# Mutations in a minibinder against an Aeropyrum DUF2299 domain-containing protein

Target sequence: MDEPLDLKNKILAWLADEFNVSVKSLPKNAPLDWAIKAETQAPVKVALVIQKPRGRDVVAVTIGIALSQKHREALSKLGPGAREEFAVSLVRDLIALCPHCRVIAQPNPRDLQTILISRELYSDSLTRQSLIDASVTLVNMFLVTVLKLNQLSQTVRAPRGVDEGYM

Starting binder sequence: MSDFFKELKELLKKDDDSNRKVFRRLQKALHKLIEKAMEENDEEATDFFQLLNMFLYSYQQSGGTPGDGKAVVDFFSEMMKEFKKEEKQ

Predicted starting complex, target first:
């Protein structure tokens, strides 16, 4: 039964080769043992959060992808059915990329504002390889999401903008 | 907003159904805060509210008990206090 601190230090060391990592400060009553922010070092910054829920033997690798104003404007120019179809199609493509991930369109597919992606790994079987594989997979899912959103903006003749979205 | 969190804590005292209502209200508030932060091009606020959104999702996946709602509200309240202090510097 590993101490959460020992696991945290191991994860920091494993991630540091590929990511800029930092430990997030948490209030003392947090229901998490710790949380780590990991950012890619490539020209496009992608931020993941790796967190250890208190009392659960899992590590959650997560990413939140917020649509830019230009992406939301492009979606709003579609009819309601096309809006939902785009969101459902995107979620389906992401699930196909990672069947072990949870992929959530928030607040709902008809009013898409954020895509949340989460992968839970059991702490007692976590390896450097499984952590890096999950992390890179989520980064790739982020990139696919941004590419599809950017294509939508270009097709609907949205104003030129890559301001809030990466890529 | 301090009054918002006080309202959520009062809601939790009502019954077991309250956890679901509190989580739903927190989600709605976070989405509005993210939308506003992005509209204002406030990258720091956007990142912070997305971080909270990821934490809320993790709480929901753990299948909370009757006491989890209070812990979630207290946690979010403390995180918001820390964010406001840094913003005002």
């Amino acid at each position: 039964m590993d101490e959460p601190l020992d696991l945290k230090n191991k994860i920091l060391a494993w991630l540091a080769d590929e990511f800029n990592v930092s430990v997030k400060s948490l209030p003392k009553n947090a229901p998490l043992d710790w949380a780590i922010k990991a950012e890619t070092q490539a020209p496009v910054k992608v931020a993941l959060v790796i967190q250890k829920p208190r009392g659960r033997d899992v590590v959650a690798v997560t990413i939140g992808i917020a649509l830019s104003q230009k992406h939301r404007e492009a979606l709003s120019k579609l009819g309601p059915g096309a809006r939902e179809e785009f969101a459902v199609s995107l979620v389906r493509d992401l699930i196909a990329l990672c069947p072990h991930c949870r992929v959530i369109a928030q607040p709902n597919p008809r009013d898409l504002q954020t895509i949340l992606i989460s992968r839970e790994l059991y702490s007692d079987s976590l390896t450097r390889q499984s952590l890096i594989d999950a992390s890179v997979t989520l980064v790739n899912m982020f990139l696919v999401t941004v590419l599809k959103l950017n294509q939508l903006s270009q097709t609907v003749r949205a104003p030129r903008g890559v301001d809030e979205g990466y890529m | 907003m301090s009054d918002f969190f006080k309202e959520l804590k009062e809601l939790l005292k009502k019954d077991d159904d309250s956890n679901r209502k509190v989580f739903r209200r927190l989600q709605k508030a976070l989405h509005k805060l993210i939308e506003k932060a992005m509209e204002e091009n406030d990258e720091e606020a956007t990142d912070f509210f997305q971080l909270l959104n990821m934490f809320l999702y993790s709480y929901q996946q753990s299948g909370g008990t009757p006491g989890d709602g209070k812990a979630v509200v207290d946690f979010f309240s403390e995180m918001m206090k820390e964010f406001k202090k840094e913003e005002k510097q």

The site spans target strands bearing Val49, Thr62, Ile104, Gln106 and Leu116, a largely nonpolar loop from Leu26 to Leu32, and a helix bearing Arg72. The 89-residue binder faces it with helices 2, 3 and 4.

All structures and outcomes here are computed, so statements about binding describe modelled interfaces untested by experiment. Each round mutates the current lead, initially the starting design. Mutated residues belong to the binder and their contact partners to the target.

## Round 1

The binder receives glutamine in place of Glu43, leucine in place of Asn53 and proline in place of Asp74. Glu43 has no steady partner, Asn53 on helix 3 hydrogen-bonds to target Gln106, and Asp74 grazes Asn29. The variant underperforms in silico. No reliable pose emerges, possibly because leucine cannot form that bond and proline disturbs helix 4.

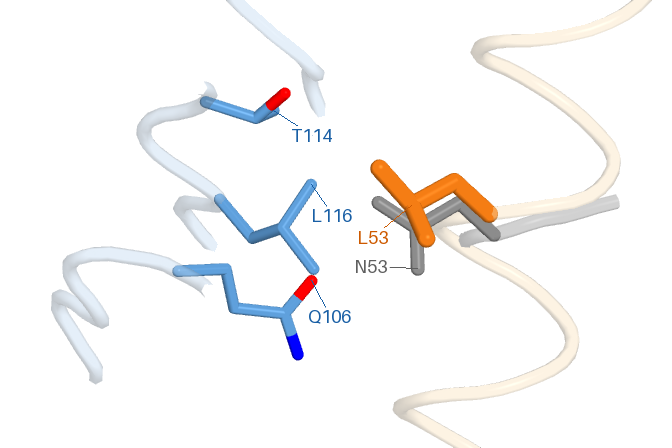
Leucine (orange) in place of Asn53 (gray), with target Gln106, Thr114 and Leu116 (blue). Each close-up shows one of several predicted models, with close polar atoms joined by dashes; the text counts only contacts that most of the models share.

## Round 2

Helix 2 takes aspartate in place of Gln27 and glutamine in place of Ile34, which lightly touch target Gln106 and Ala66, respectively. Predicted affinity decreases. The binder's placement becomes uncertain, which such marginal contacts do not explain.

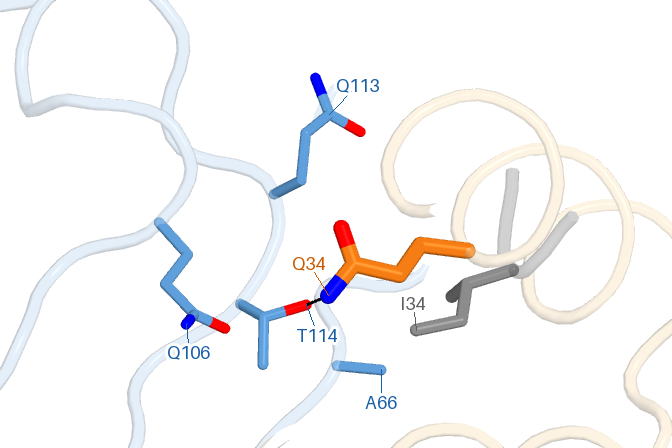
Glutamine in place of Ile34, with target Ala66 and Thr114.

## Round 3

This round puts proline in place of Glu35, histidine in place of Phe55 and tryptophan in place of Glu78. The glutamates meet target Arg72 and Pro27, respectively, while Phe55 nestles among Leu26, Leu32, Ala35 and Gln51. The design comes out behind in the prediction, without a dependable pose. Proline may distort helix 2, and histidine may be too polar for the Phe55 pocket.

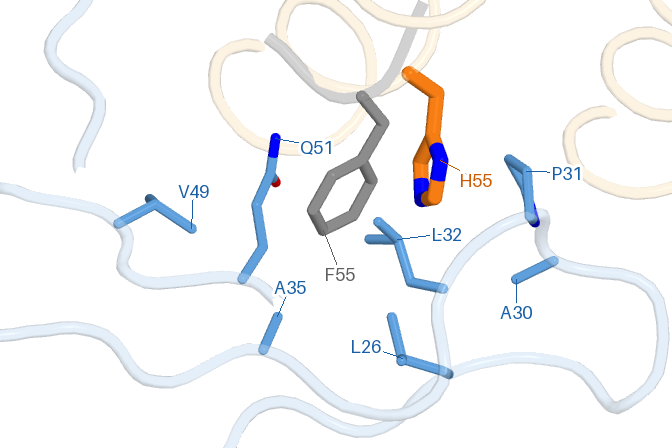
Histidine in place of Phe55, with target Leu26, Leu32, Ala35 and Gln51.

## Round 4

The mutations are alanine in place of Ile34, which brushes target Ala66, and histidine in place of Met54, which lies against Val49, Thr62 and Ile63. Predicted affinity falls, and the docking is unresolved. A polar ring plausibly fits this strand surface poorly.

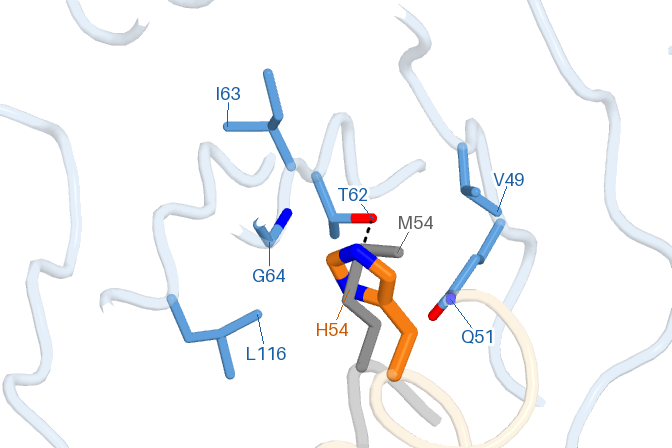
Histidine in place of Met54, with target Val49, Thr62 and Ile63.

## Round 5

The binder takes threonine in place of Ser62, aspartate in place of Glu78 and leucine in place of Met79. Ser62 skims target Arg56, and the other two rest on Pro27. This combination underperforms in silico. Shorter helix 4 side chains might reach Pro27 less well, though the pose is too uncertain to tell.

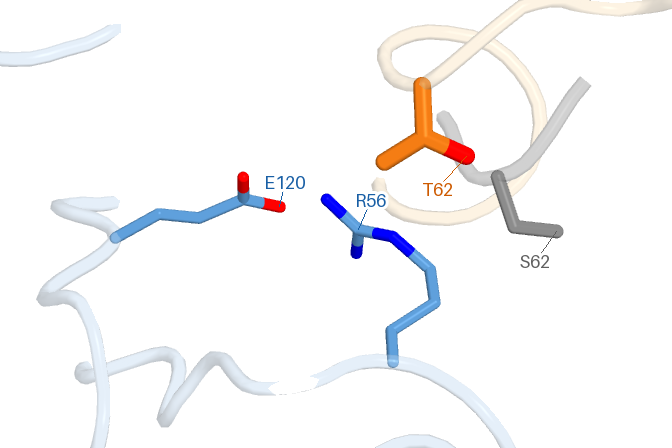
Threonine in place of Ser62, with target Arg56 and Glu120.

## Round 6

Glutamine in place of Met54 accompanies phenylalanine in place of Tyr57 and aspartate in place of Glu78. Met54 covers the target's Val49 patch, Tyr57 meets Ile104, Leu116 and Ser118, and Glu78 touches Pro27. In the prediction, the variant comes out behind, leaving the starting design as the current lead. No trustworthy pose results; burying a polar amide at position 54 is one possible cost.

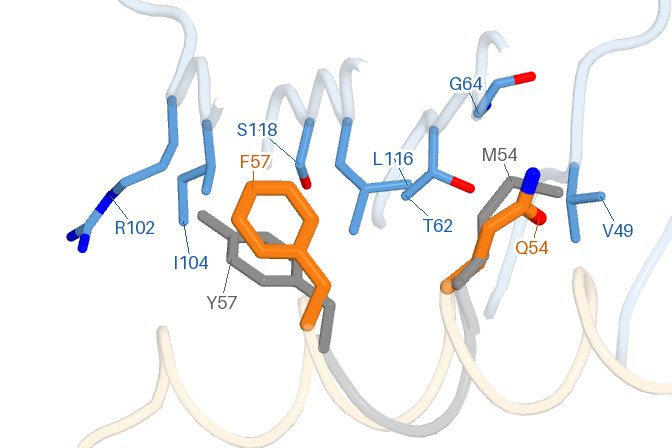
Glutamine in place of Met54 and phenylalanine in place of Tyr57, with target Val49, Thr62 and Ile104.

## Round 7

This variant has aspartate in place of Glu39, which only grazes target Gln69 and Arg72, and isoleucine in place of Met54, which contacts Val49, Thr62 and Ile63. Predicted affinity increases greatly, and both mutations are carried forward.

Asp39 forms a salt bridge with Arg72, while Ile54 retains Val49 and Thr62. Binder Glu43 also pairs with target Lys45. The charge pairing and a less flexible hydrophobic side chain may both help, but their contributions cannot be separated.

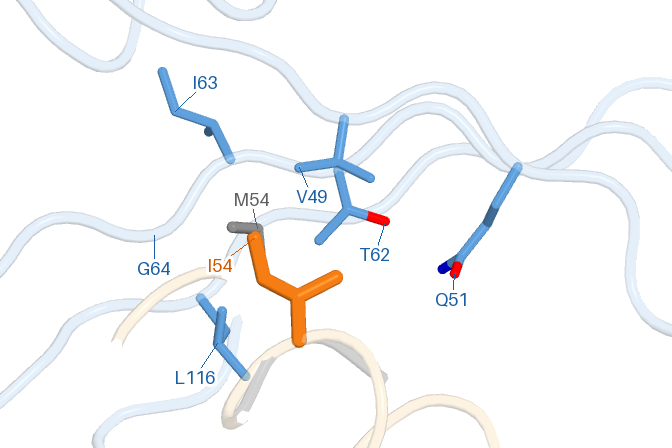
Isoleucine in place of Met54, with target Val49 and Thr62.

## Round 8

The mutations are asparagine in place of His31, isoleucine in place of Glu35 and phenylalanine in place of Tyr57. His31 touches target Gln106 and Gln113, Glu35 touches Arg72, and Tyr57 lies on Ile104 and Leu116. The trio outperforms the current lead in silico and is kept.

Asn31 hydrogen-bonds to Gln106 and Thr114, Ile35 meets Arg72 and Gln113, and Phe57 adds Arg102 and Ser118. These gains apparently outweigh the loss of binder Glu43's salt bridge.

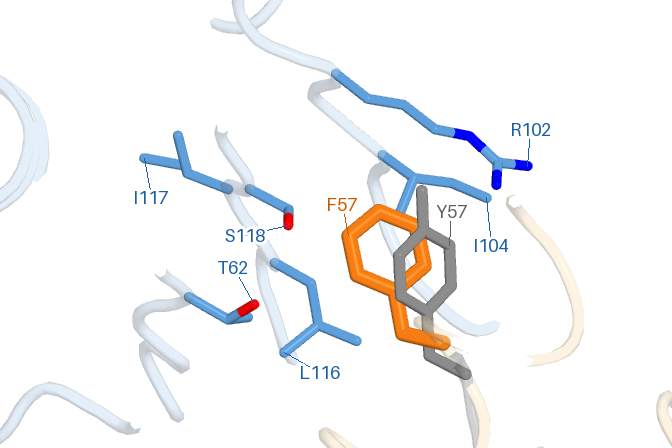
Phenylalanine in place of Tyr57, with target Arg102, Ile104, Leu116 and Ser118.

## Round 9

Next come glutamine in place of Asn31, the partner of target Gln106 and Thr114, and leucine in place of Phe75, which reaches from helix 4 to Pro27, Ala30 and Pro31. Predicted affinity decreases sharply. Gln31 keeps only Thr114 and Leu75 only Pro31, suggesting that the longer amide fits less well and leucine covers too little of the loop.

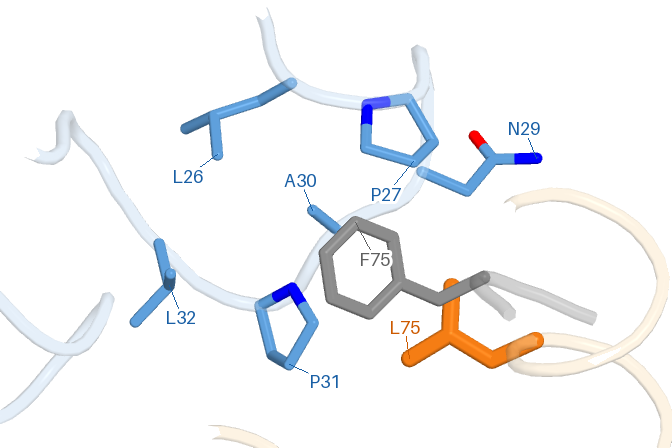
Leucine in place of Phe75, with target Pro27, Ala30 and Pro31.

## Round 10

The binder receives histidine in place of Met38, which contacts target Ala66 and Ser68, and glutamate in place of Phe57, which spans Arg102, Ile104, Leu116 and Ser118. The prediction is about level, and the current lead stays. His38 retains Ala66, while Glu57 still touches Ile104 and Leu116 and forms a salt bridge with Arg102. That pairing may compensate for the missing ring.

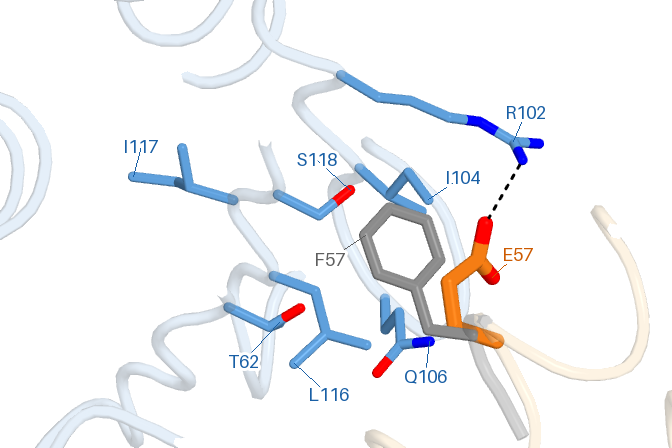
Glutamate in place of Phe57, with target Arg102, Ile104 and Leu116.

## Round 11

Isoleucine in place of Gln27, which leans on target Gln106, joins tyrosine in place of Phe75, which covers Pro27, Ala30 and Pro31. The pair underperforms by a wide margin in silico. Those contacts persist and Ile27 adds Pro107, but binder Asp74 and Glu78 lose their hold on target Asn29. The added hydroxyl may shift helix 4 against the loop, although the contacts hardly explain so large a drop.

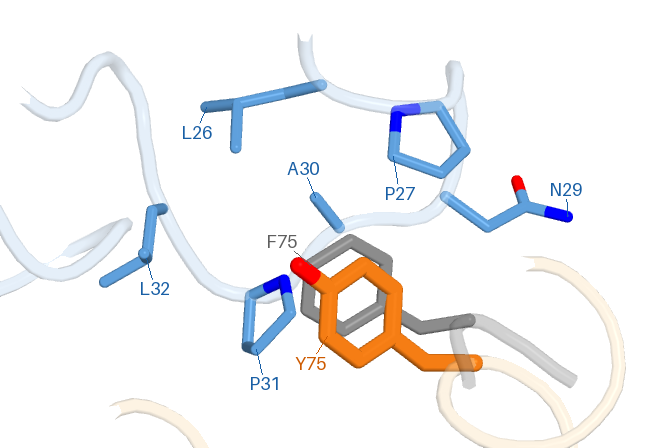
Tyrosine in place of Phe75, with target Pro27, Asn29 and Pro31.

## Round 12

This round puts phenylalanine in place of both Ile54 and Tyr59, and serine in place of Glu78. Ile54 contacts target Val49 and Thr62, Tyr59 contacts Pro31, and Glu78 contacts Pro27 and Asn29. The design comes out far behind in the prediction.

Phe54 additionally reaches Ile63, Gly64 and Leu116, but Phe59 and Ser78 largely release the loop, and binder Asn31 loses its bond to Gln106. The bulky ring at position 54 may gain contacts by displacing others.

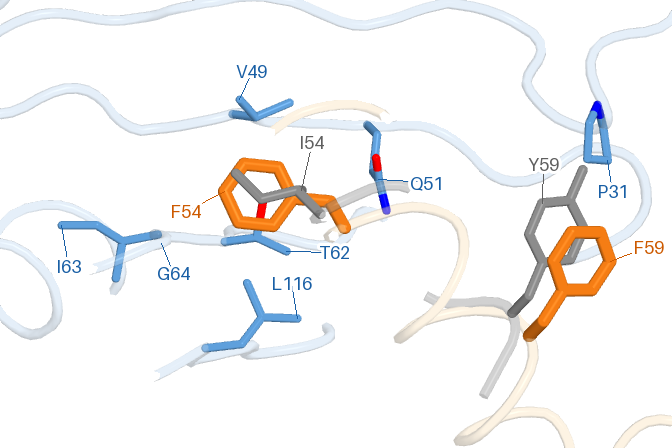
Phenylalanine in place of Ile54 and Tyr59, with target Pro31, Val49 and Thr62.

## Round 13

Helix 3 takes alanine in place of Leu51, tyrosine in place of Phe57 and leucine in place of Gln60. Leu51 rests on target Val49, Phe57 covers the Ile104 patch, and Gln60 brushes Arg102. A large decrease in predicted affinity follows. Ala51 scarcely reaches Val49, Tyr57 gives up Ser118, and Leu60 has no steady partner. Thinner packing probably contributes, as may the loss of binder Asn31's bond to Gln106.

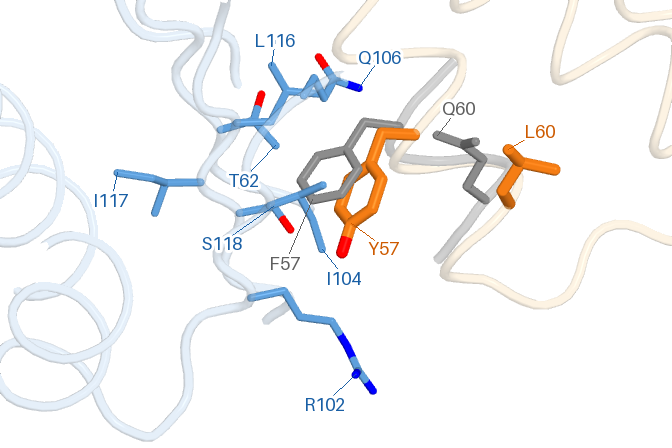
Tyrosine in place of Phe57 and leucine in place of Gln60, with target Arg102, Ile104 and Ser118.

## Round 14

The variant carries glutamate in place of Met38, valine in place of Phe75 and arginine in place of Met79. Met38 meets target Ala66 and Ser68, and the other two lie against the Pro27 loop. In silico, it underperforms heavily. Glu38 keeps only Ala66, Val75 touches Pro27 and Asn29 but loses Ala30 and Pro31, and Arg79 disengages. New salt bridges to target Lys24 and Lys37 seem unable to replace the nonpolar packing.

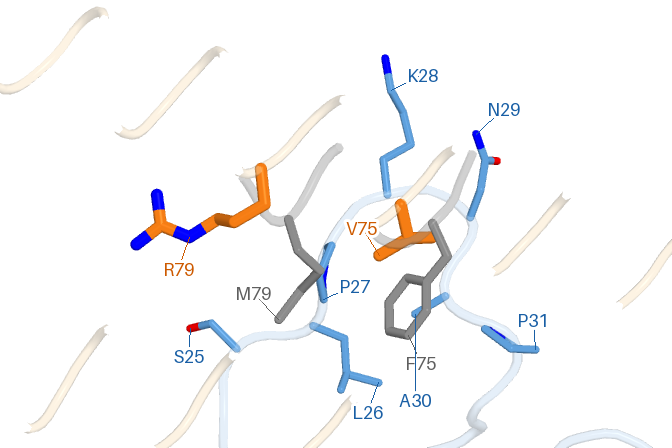
Valine in place of Phe75 and arginine in place of Met79, with target Pro27, Asn29 and Pro31.

## Round 15

The mutations are isoleucine in place of Asn53, which hydrogen-bonds to target Gln106, and serine in place of Phe75, which sits on Pro27, Ala30 and Pro31. Predicted affinity drops steeply. Ile53 meets Leu116, but Gln106 loses its bonds to binder positions 31 and 53, and Ser75 merely skims the loop. Either loss could account for the result.

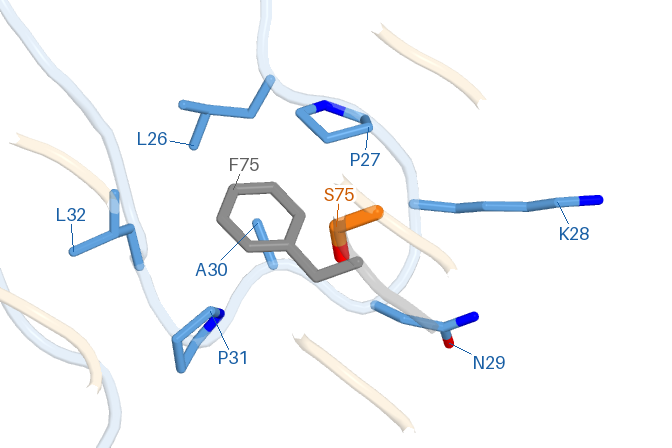
Serine in place of Phe75, with target Pro27, Ala30 and Pro31.

## Round 16

Helix 3 receives methionine in place of Gln50, which touches target Gly64, and valine in place of Ser58, which grazes Gln51 and Pro53. The variant comes out ahead in the prediction and becomes the current lead. Met50 extends across Gly64, Ile65, Ala66 and Met167, while Val58 settles against Gln51 and Ala60. Both plausibly add nonpolar packing where polar residues made little contact.

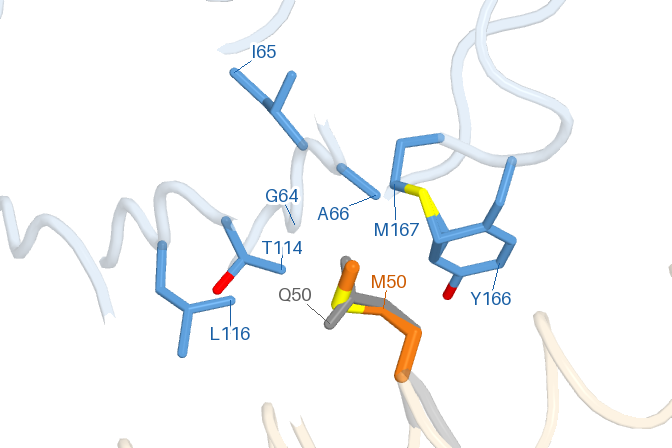
Methionine in place of Gln50, with target Gly64, Ile65, Ala66 and Met167.

## The final design and what the target favors

The best design overall comes from round 16: MSDFFKELKELLKKDDDSNRKVFRRLQKALNKLIIKAMDENDEEATDFFMLLNIFLFVYQQSGGTPGDGKAVVDFFSEMMKEFKKEEKQ

It carries Asn31, Ile35, Asp39, Met50, Ile54, Phe57 and Val58, and far outperforms the start in silico, with a confidently modelled interface.

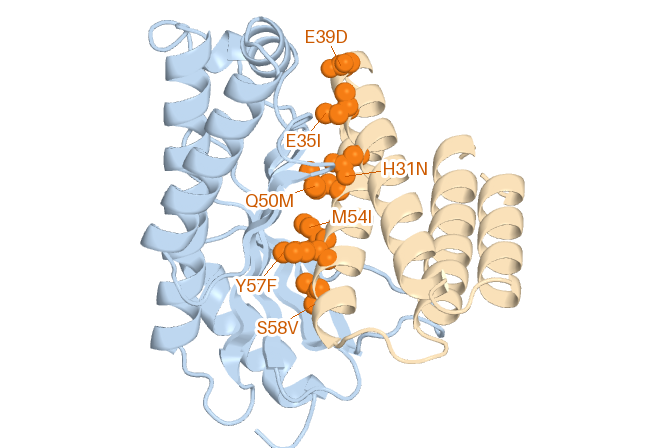
The final complex, with the target pale blue, the binder pale orange and side chains that differ from the start as orange spheres.

Because mutations always come in groups, preferences at single positions are inferences. Along binder helix 3, the predictions favor a nonpolar face: Met50, Leu51, a compact Ile54 and Val58 against the strands, with Phe55 between strands and loop. Position 57 suits phenylalanine, though glutamate beside target Arg102 appears tolerated.

At the target's proline-bearing loop, they favor binder Phe75, supported by Tyr59, Glu78 and Met79. The preferred polar anchors are short: Asn31 and Asn53 for target Gln106, and Asp39 for target Arg72, with binder Ile35 packed alongside.

The predictions argue against helix prolines, polar or aromatic residues at position 54, and exchanging Phe75 for smaller residues or tyrosine. Above all, they favor designs that keep the loop covered and target Gln106 hydrogen-bonded.